A binder for the DUF309 domain-containing protein from Bacillales faced a chemically mixed site. Aromatic and aliphatic side chains lay on the target's helices among acids, bases and amides, so covering the nonpolar surface risked stripping water from polar neighbours without offering them a partner. All structures and binding effects described here were computed, and none was measured.

Target sequence: MGHSPSGYPPLYVDFLYYFNVKQDYYECHEVLEELWLEEGRERFYQGLLQVAVGLYHFQNGNVGGALKMMRGALDKLSNYPDPVWMGIDLCQVKRRTKEYLEKLEQFQAKPFSFYAFEIQVTDEELRKRVEQRGR

Starting sequence of the 71-residue minibinder: MTRKEIFDLAFDLLDKFEEGGEEAVENAKLSIEEIEGIISNLEILYDVEENGESEYEEIREVLKALRRRRR

The two are predicted to dock like this:
């Protein structure tokens, strides 16, 4: 018994890998849905799920779906006021999501092209696990 | 149909509802398994209450129509 348990669920590491490294938002949905159910439907995971699904929909040309997801994501993530949470810069995630939401709300007047953003991983152990996931 | 295809179909169905209303959902060619998968995806994604309540009117209407077809 020579080690402490991991502070982060493996599915959370998988999520960050798919989001940051692969930009595979469908897989983000799969792993976050499972994590959310395992963790008692914690709104944090559902909020992140909605960020990823929002990006997925916009990437596929579904502006209305993206808009609904980004609104839901900000609503859920607003329950987590700490700027750093679960090893990530949550303030940055909220900011990027709000920028996306505002642009989507104005899409008819100001169309724009899909762009990805990276979730800033602040915890060194988490960052290492995400990097090693890809190896 | 794969899990990803059902996931995509859920959002295509929302688009169809927006364009053609409840009748578009009623007339969509869906198997029972596809209907169940679409319902599950929408309930999770839109935080639908266990009693079928949702703050999104269009989600409530789509789910209501799909549940009727499940019978």
């Amino acid at each position: 018994m020579g080690h402490s348990p991991s502070g982060y669920p493996p599915l959370y590491v998988d999520f960050l890998y798919y989001f940051n490294v692969k930009q595979d938002y469908y897989e983000c949905h799969e792993v976050l849905e499972e994590l959310w159910l395992e963790e008692g439907r914690e709104r944090f995971y559902q909020g992140l799920l909605q960020v990823a699904v929002g990006l997925y929909h916009f990437q596929n040309g579904n502006v209305g779906g993206a808009l609904k997801m980004m609104r839901g994501a900000l609503d859920k993530l607003s329950n987590y006021p700490d700027p750093v949470w679960m090893g990530i810069d949550l303030c940055q995630v909220k900011r990027r999501t709000k920028e996306y939401l505002e642009k989507l709300e104005q899409f008819q007047a100001k169309p724009f092209s899909f762009y990805a953003f990276e979730i800033q991983v602040t915890d060194e152990e988490l960052r290492k696990r995400v990097e090693q996931r890809g190896r | 149909m794969t899990r990803k295809e059902i996931f995509d179909l859920a959002f295509d169905l929302l688009d169809k509802f927006e364009e053609g209303g409840e009748e578009a959902v009623e007339n969509a060619k869906l198997s029972i398994e596809e209907i169940e998968g679409i319902i599950s995806n929408l309930e999770i994604l839109y935080d639908v209450e266990e009693n079928g309540e949702s703050e999104y009117e269009e989600i409530r209407e789509v789910l209501k129509a799909l549940r009727r077809r499940r019978r």

The starting design met the target mainly through its first and third helices. Every mutation was made in the binder, and each mutant was compared with the parent sequence, the best design up to that point.

## Mutant 1: positions 11 and 58

Phenylalanine 11 was changed to histidine and glutamate 58 to serine. The first-helix phenylalanine had rested on target Val53 and His57, and the fourth-helix glutamate had paired with target Lys68. Predicted binding deteriorated. The binder shifted, its His11 touched only target His57, and its Ser58 found no steady partner. Lost nonpolar contact or the broken salt bridge could have been responsible.

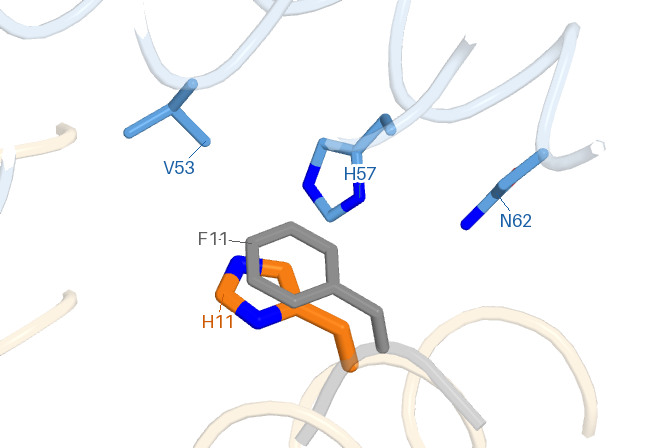
Phenylalanine 11 to histidine near target Val53, His57 and Asn62, with the old side chain gray, the new one orange and target residues blue. Dashes in these pictures mark polar contacts in a single prediction; some don't hold up in repeat predictions, and the text doesn't count them.

## Mutant 2: positions 3 and 8

In the first helix, arginine 3 became lysine and aspartate 8 became tryptophan. The arginine had paired with target Glu30, while the aspartate had hydrogen-bonded to target Tyr56. This mutant was expected to attach less firmly. The lysine preserved the salt bridge, but the tryptophan lay against target His57, Asn60 and Asn62, perhaps a poor exchange for the hydrogen bond.

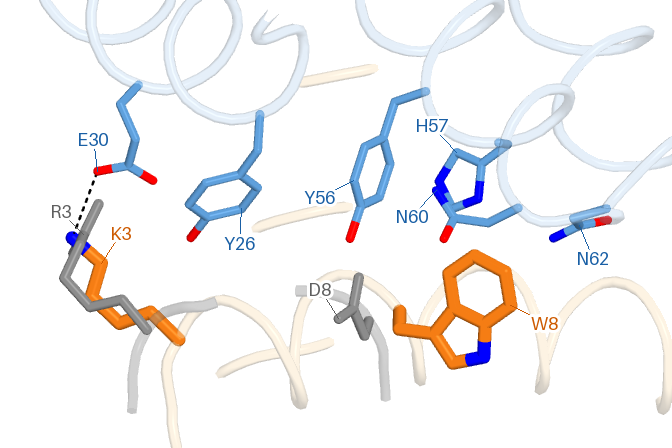
Arginine 3 to lysine and aspartate 8 to tryptophan, with target Glu30, Tyr56, His57, Asn60 and Asn62.

## Mutant 3: position 44

Isoleucine 44, in the third helix, was changed to lysine. It had lain against target Glu33 and Trp36, its backbone hydrogen-bonded to target Gln46. The calculation gave a gain in affinity. Lysine kept those contacts and added a salt bridge to the same glutamate, while binder Asp47 paired with target Arg41. Lysine probably suited the spot because its methylene chain could cover nonpolar surface while its amine met the acid. This mutant became the parent sequence.

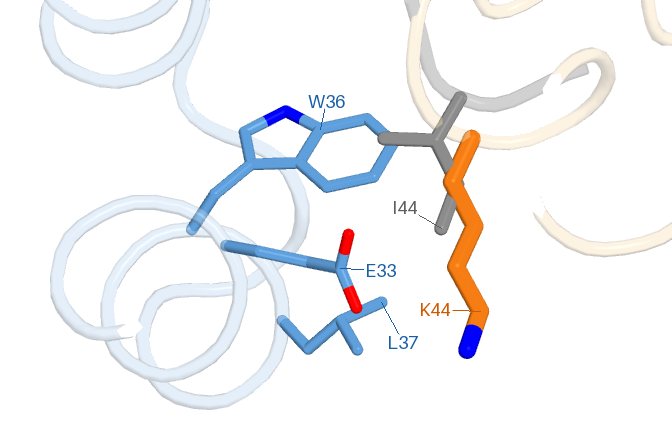
Isoleucine 44 to lysine, with target Glu33, Trp36 and Leu37.

## Mutant 4: positions 11 and 47

Phenylalanine 11 was changed to proline and aspartate 47 to glutamate. The former had touched target Val53 and His57, and the latter, in a loop, target Trp36 and Arg41. The modelled complex showed improved binding. Proline touched only target His57, and glutamate kept the tryptophan contact without the salt bridge. Binder Lys4 gained a hydrogen bond to target Tyr56, and binder Tyr46 reached target Lys68. Proline's compact ring may have let the helix settle differently, although neither mutation was tested alone. Both were carried forward.

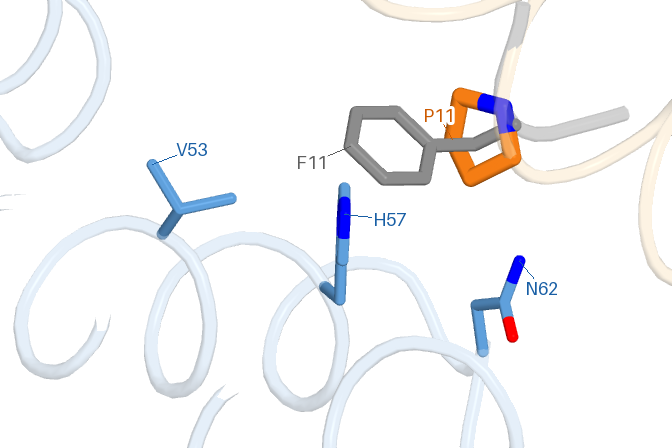
Phenylalanine 11 to proline, with target Val53, His57 and Asn62.

## Mutant 5: positions 11 and 45

Proline 11, which touched target His57, was changed to phenylalanine, and leucine 45 to valine. This third-helix leucine had covered target Val53 and Met69, with backbone hydrogen bonds to target Gln46 and Gln50. The mutant was predicted to be by far the weaker binder. The phenylalanine spread across target Val53, His57, Gly65 and Met69, but the binder moved, the valine had no lasting contact, and binder Lys44 lost several. The larger ring may have displaced a third helix less securely held by valine.

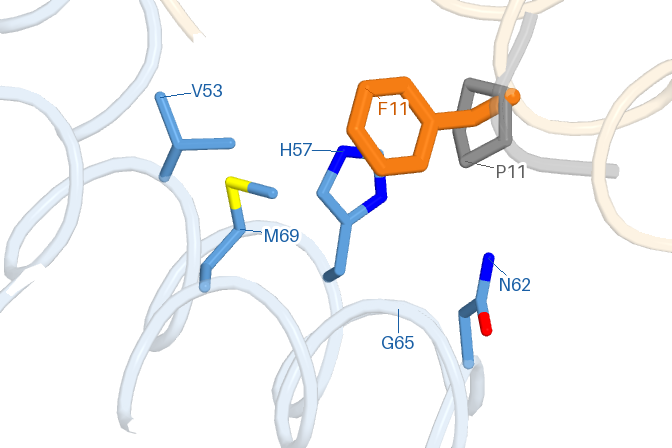
Proline 11 to phenylalanine, with target Val53, His57, Gly65 and Met69.

## Mutant 6: positions 4 and 18

In the first helix, lysine 4 became leucine and glutamate 18 became phenylalanine. The lysine had touched target Tyr26 and hydrogen-bonded to target Tyr56, and the glutamate had paired with target Lys68. Binding probably deteriorated sharply, and the complex could not be modelled with confidence. Neither nonpolar replacement could supply the old polar interaction, which was a plausible cause.

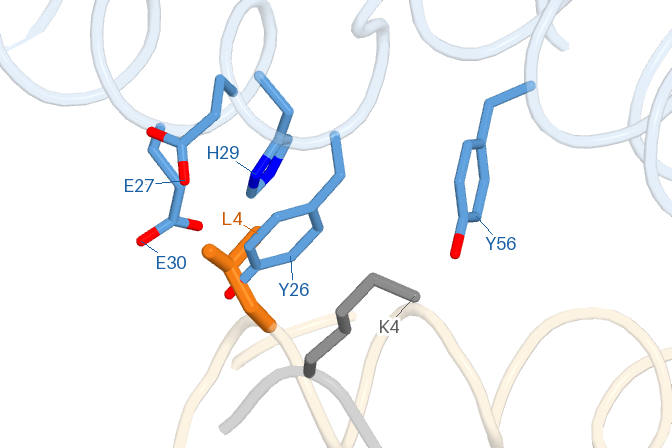
Lysine 4 to leucine, laid onto the parent's pose, with target Tyr26 and Tyr56.

## Mutant 7: positions 3 and 47

Arginine 3, then paired with target Glu30 and Glu33, was changed to methionine, and glutamate 47, beside target Trp36, to leucine. So altered, the binder was expected to attach much less firmly. The methionine merely grazed target Tyr26, the leucine met target Trp36 and Gln46, and binder Lys4 lost its hydrogen bond. Removing a cation from between two acids seemed the likelier cost.

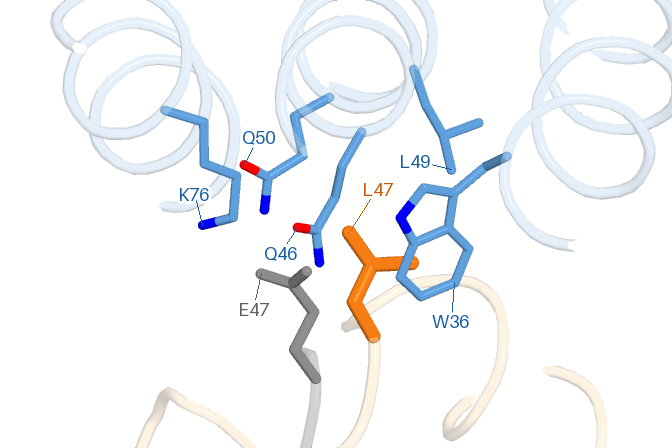
Glutamate 47 to leucine, with target Trp36 and Gln46.

## Mutant 8: position 47

Glutamate 47 alone was changed to phenylalanine, replacing the side chain that had leaned on target Trp36. The computed result was a large loss in affinity. The ring touched target Trp36, Gln46 and Gln50, so a shortage of contact was no explanation. A rigid aromatic group may have crowded the two amides or hindered their hydration.

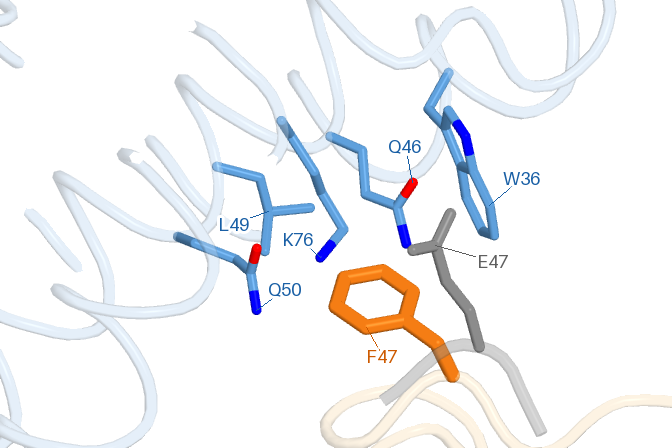
Glutamate 47 to phenylalanine, with target Trp36, Gln46 and Gln50.

## Mutant 9: position 45

Leucine 45, lying over target Val53 and Met69, was changed to asparagine. The predicted complex showed severely impaired binding. Asparagine hydrogen-bonded to target His29, touched target Leu49 and kept the backbone bond to target Gln50, but left the valine and methionine. Because the two side chains are similar in size, the result suggested that this patch needed a hydrocarbon, for which a new hydrogen bond was no substitute.

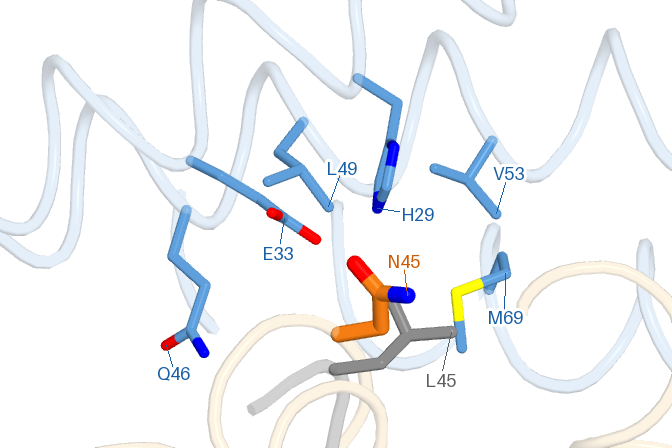
Leucine 45 to asparagine, with target His29, Leu49, Val53 and Met69.

## Mutant 10: positions 7 and 15

Phenylalanine 7 and aspartate 15, both in the first helix, were changed to histidine. The phenylalanine had nestled among target Tyr26, His29, Val53 and Tyr56, and the aspartate had hydrogen-bonded to target Asn62. The mutant was computed to be much the weaker binder, with no reliable placement on the target. A smaller, more polar ring may have served that largely aromatic cluster poorly, though the lost aspartate could also have mattered.

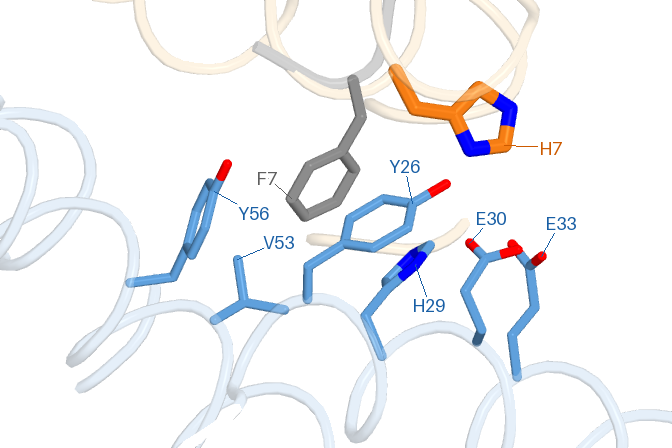
Phenylalanine 7 to histidine, laid onto the parent's pose, with target Tyr26, His29, Val53 and Tyr56.

## Mutant 11: positions 11 and 45

Proline 11, against target His57, became glycine, and leucine 45, against target Val53 and Met69, became proline. Predicted binding fell steeply, and no trustworthy bound arrangement emerged. Glycine offers no side chain to pack, while proline lacks both leucine's reach and a backbone amide hydrogen, so either mutation could have unsettled its helix.

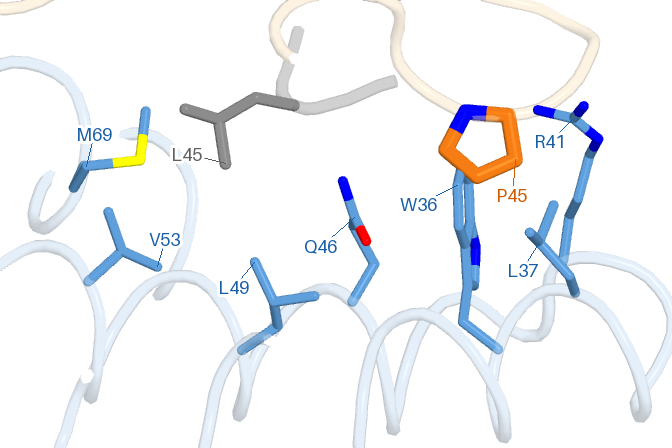
Leucine 45 to proline, laid onto the parent's pose, with target Gln46, Leu49, Val53 and Met69.

## Mutant 12: positions 4 and 45

Lysine 4 was changed to arginine and leucine 45 to methionine. The lysine had engaged target Tyr26 and Tyr56, and the leucine target Gln46, Gln50, Val53 and Met69. The modelled binder attached far less firmly. Arginine retained only target Tyr26, and methionine only target Met69. Charge and hydrophobicity were conserved, so shape apparently mattered at one or both positions.

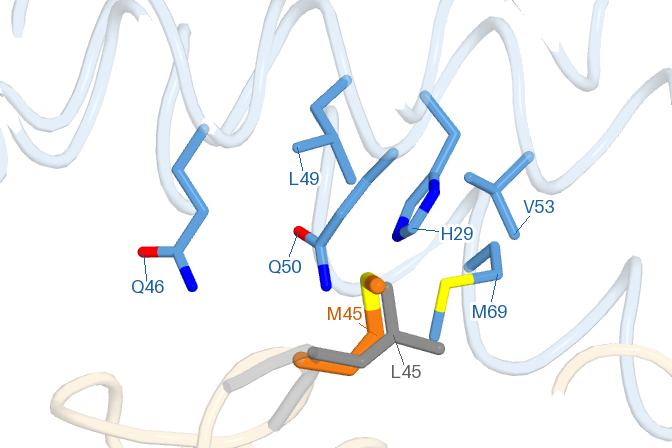
Leucine 45 to methionine, with target Gln46, Gln50, Val53 and Met69.

## Mutant 13: positions 47 and 51

Two loop residues were changed, glutamate 47 to leucine and asparagine 51 to aspartate. The glutamate had touched target Trp36, whereas the asparagine had no regular partner. A gain in affinity was predicted. Neither new side chain touched the target steadily, so their contacts did not explain it, and an effect on the loop's shape was only a possibility. Both mutations entered the parent sequence. Leucine's presence here also strengthened the suspicion that mutant 7 had suffered from losing binder Arg3.

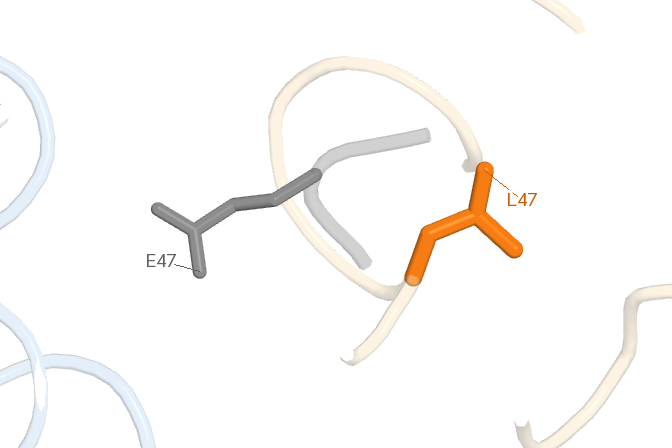
Glutamate 47 to leucine, with the old binder laid onto the new pose and no target residue near enough to draw.

## Mutant 14: positions 11 and 47

Proline 11, now against target His57 and Gly65, was changed to phenylalanine, and leucine 47, which had no steady contact, to aspartate. The computed complex showed greatly impaired binding. The aspartate paired with target Arg41, but the binder shifted and the phenylalanine touched only target His57. Binder Asp12 and Asp15 lost their bonds to target Asn62 and Lys68, respectively, suggesting that the first helix had been dislodged.

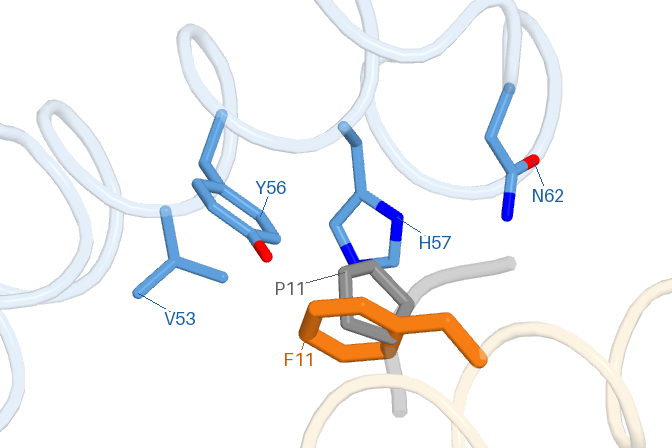
Proline 11 to phenylalanine, with the old binder laid onto the new pose, near target Val53, His57 and Asn62.

## Mutant 15: positions 45 and 47

Leucine 45 became valine and leucine 47 became aspartate. The first had covered target Leu49, Val53 and Met69, and the second had stood clear of the target. This mutant was predicted to be the weaker binder. Valine kept the same partners and aspartate acquired none, leaving no evident cause, although the shorter valine may have fitted less snugly.

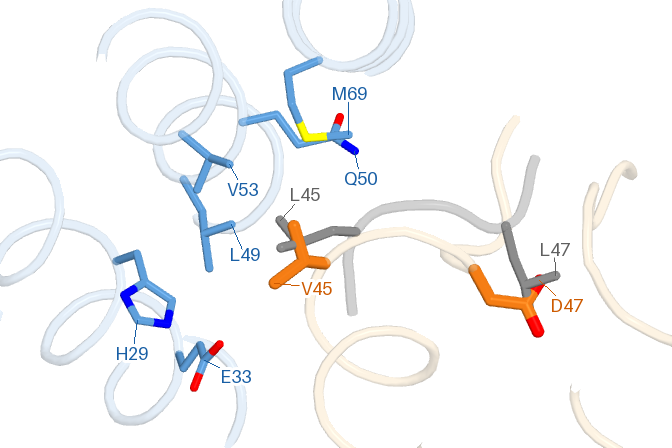
Leucine 45 to valine and leucine 47 to aspartate, with target Leu49, Gln50, Val53 and Met69.

## Mutant 16: positions 41 and 47

Asparagine 41, in the third helix, was changed to glutamine and leucine 47 to aspartate. Neither had been in sustained contact with the target. Binding probably worsened greatly. The glutamine hydrogen-bonded to target His29 and the aspartate met target Trp36 and Arg41, but the binder moved. Its Pro11 left target Gly65, its Leu45 left target Leu49, and its Glu55 approached the like-charged target Asp75. The new polar bonds seemed to come at the expense of the existing fit.

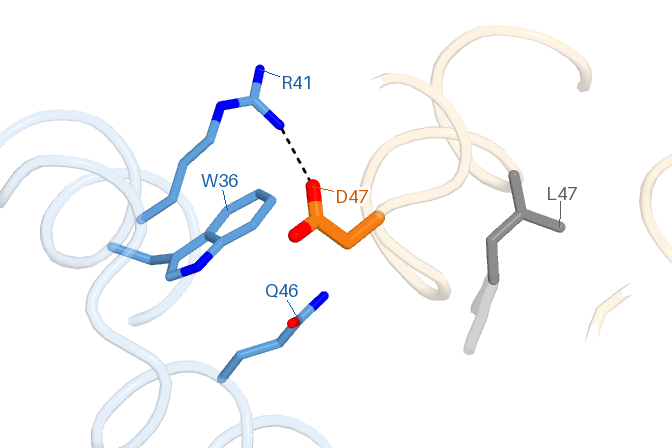
Leucine 47 to aspartate, with the old binder laid onto the new pose, near target Trp36, Arg41 and Gln46.

## Mutant 17: positions 11 and 45

Proline 11 to phenylalanine and leucine 45 to valine were combined again, in the newer parent sequence. The proline had touched target His57 and Gly65, and the leucine target Leu49, Val53 and Met69. The mutant was expected to attach much less firmly. In a shifted complex, the phenylalanine lay on target Val53 and His57, while the valine kept only Leu49 of the leucine's nonpolar partners. As in mutant 14, binder Asp12 and Asp15 lost their bonds, again suggesting that the ring disturbed the first helix.

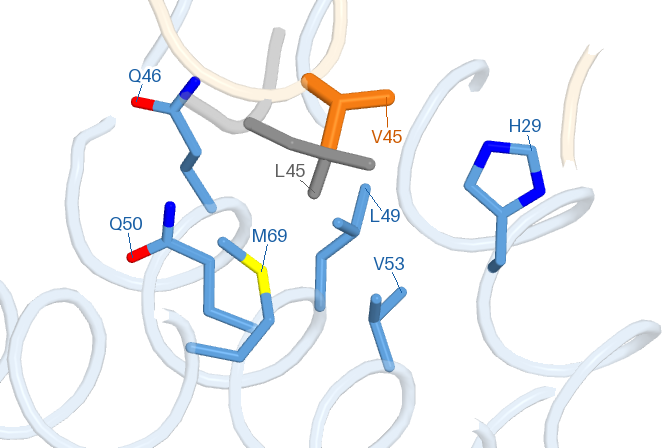
Leucine 45 to valine, with target Gln46, Leu49, Val53 and Met69.

## What the predictions favored

The best design was mutant 13, which differed from the start by phenylalanine 11 to proline, isoleucine 44 to lysine, aspartate 47 to leucine and asparagine 51 to aspartate. Its interface was modelled with confidence, and its predicted binding was far better than the starting design's.

Final sequence: MTRKEIFDLAPDLLDKFEEGGEEAVENAKLSIEEIEGIISNLEKLYLVEEDGESEYEEIREVLKALRRRRR

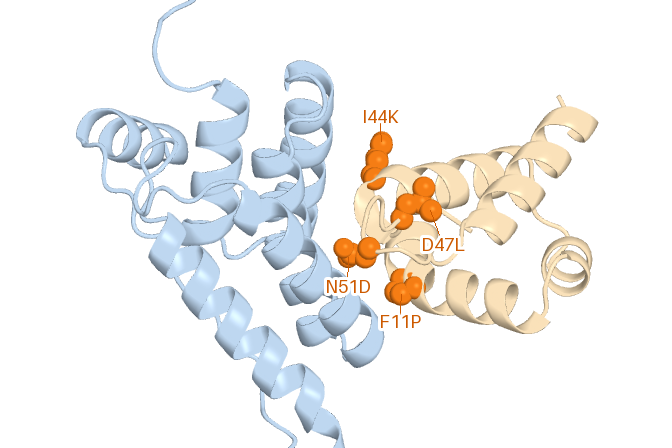
The final complex, with the target pale blue, the binder pale orange and side chains that differ from the start as orange spheres.

The predictions favored two nonpolar anchors in the binder: Phe7 among target Tyr26, His29, Val53 and Tyr56, and Leu45 over target Leu49, Val53 and Met69. Around them, they favored cations at binder positions 3 and 44 for target Glu30 and Glu33, and binder Lys4 and Asp8 as hydrogen-bond partners for target Tyr56. Binder Asp12 met target Asn62, while binder Asp15, Tyr46, Glu55 and Tyr56 gathered around target Lys68. The better designs had a compact proline at binder position 11, although that preference, like most here, rested on paired mutations.

Single mutations argued for lysine at binder position 44, and against asparagine at 45 and phenylalanine at 47. The paired ones advised against any other tested replacement of binder Leu45, against removing the charges at positions 3 and 4, and against restoring phenylalanine at 11 or aspartate at 47. Added contacts were generally not favored when they displaced the binder from the fit it already had.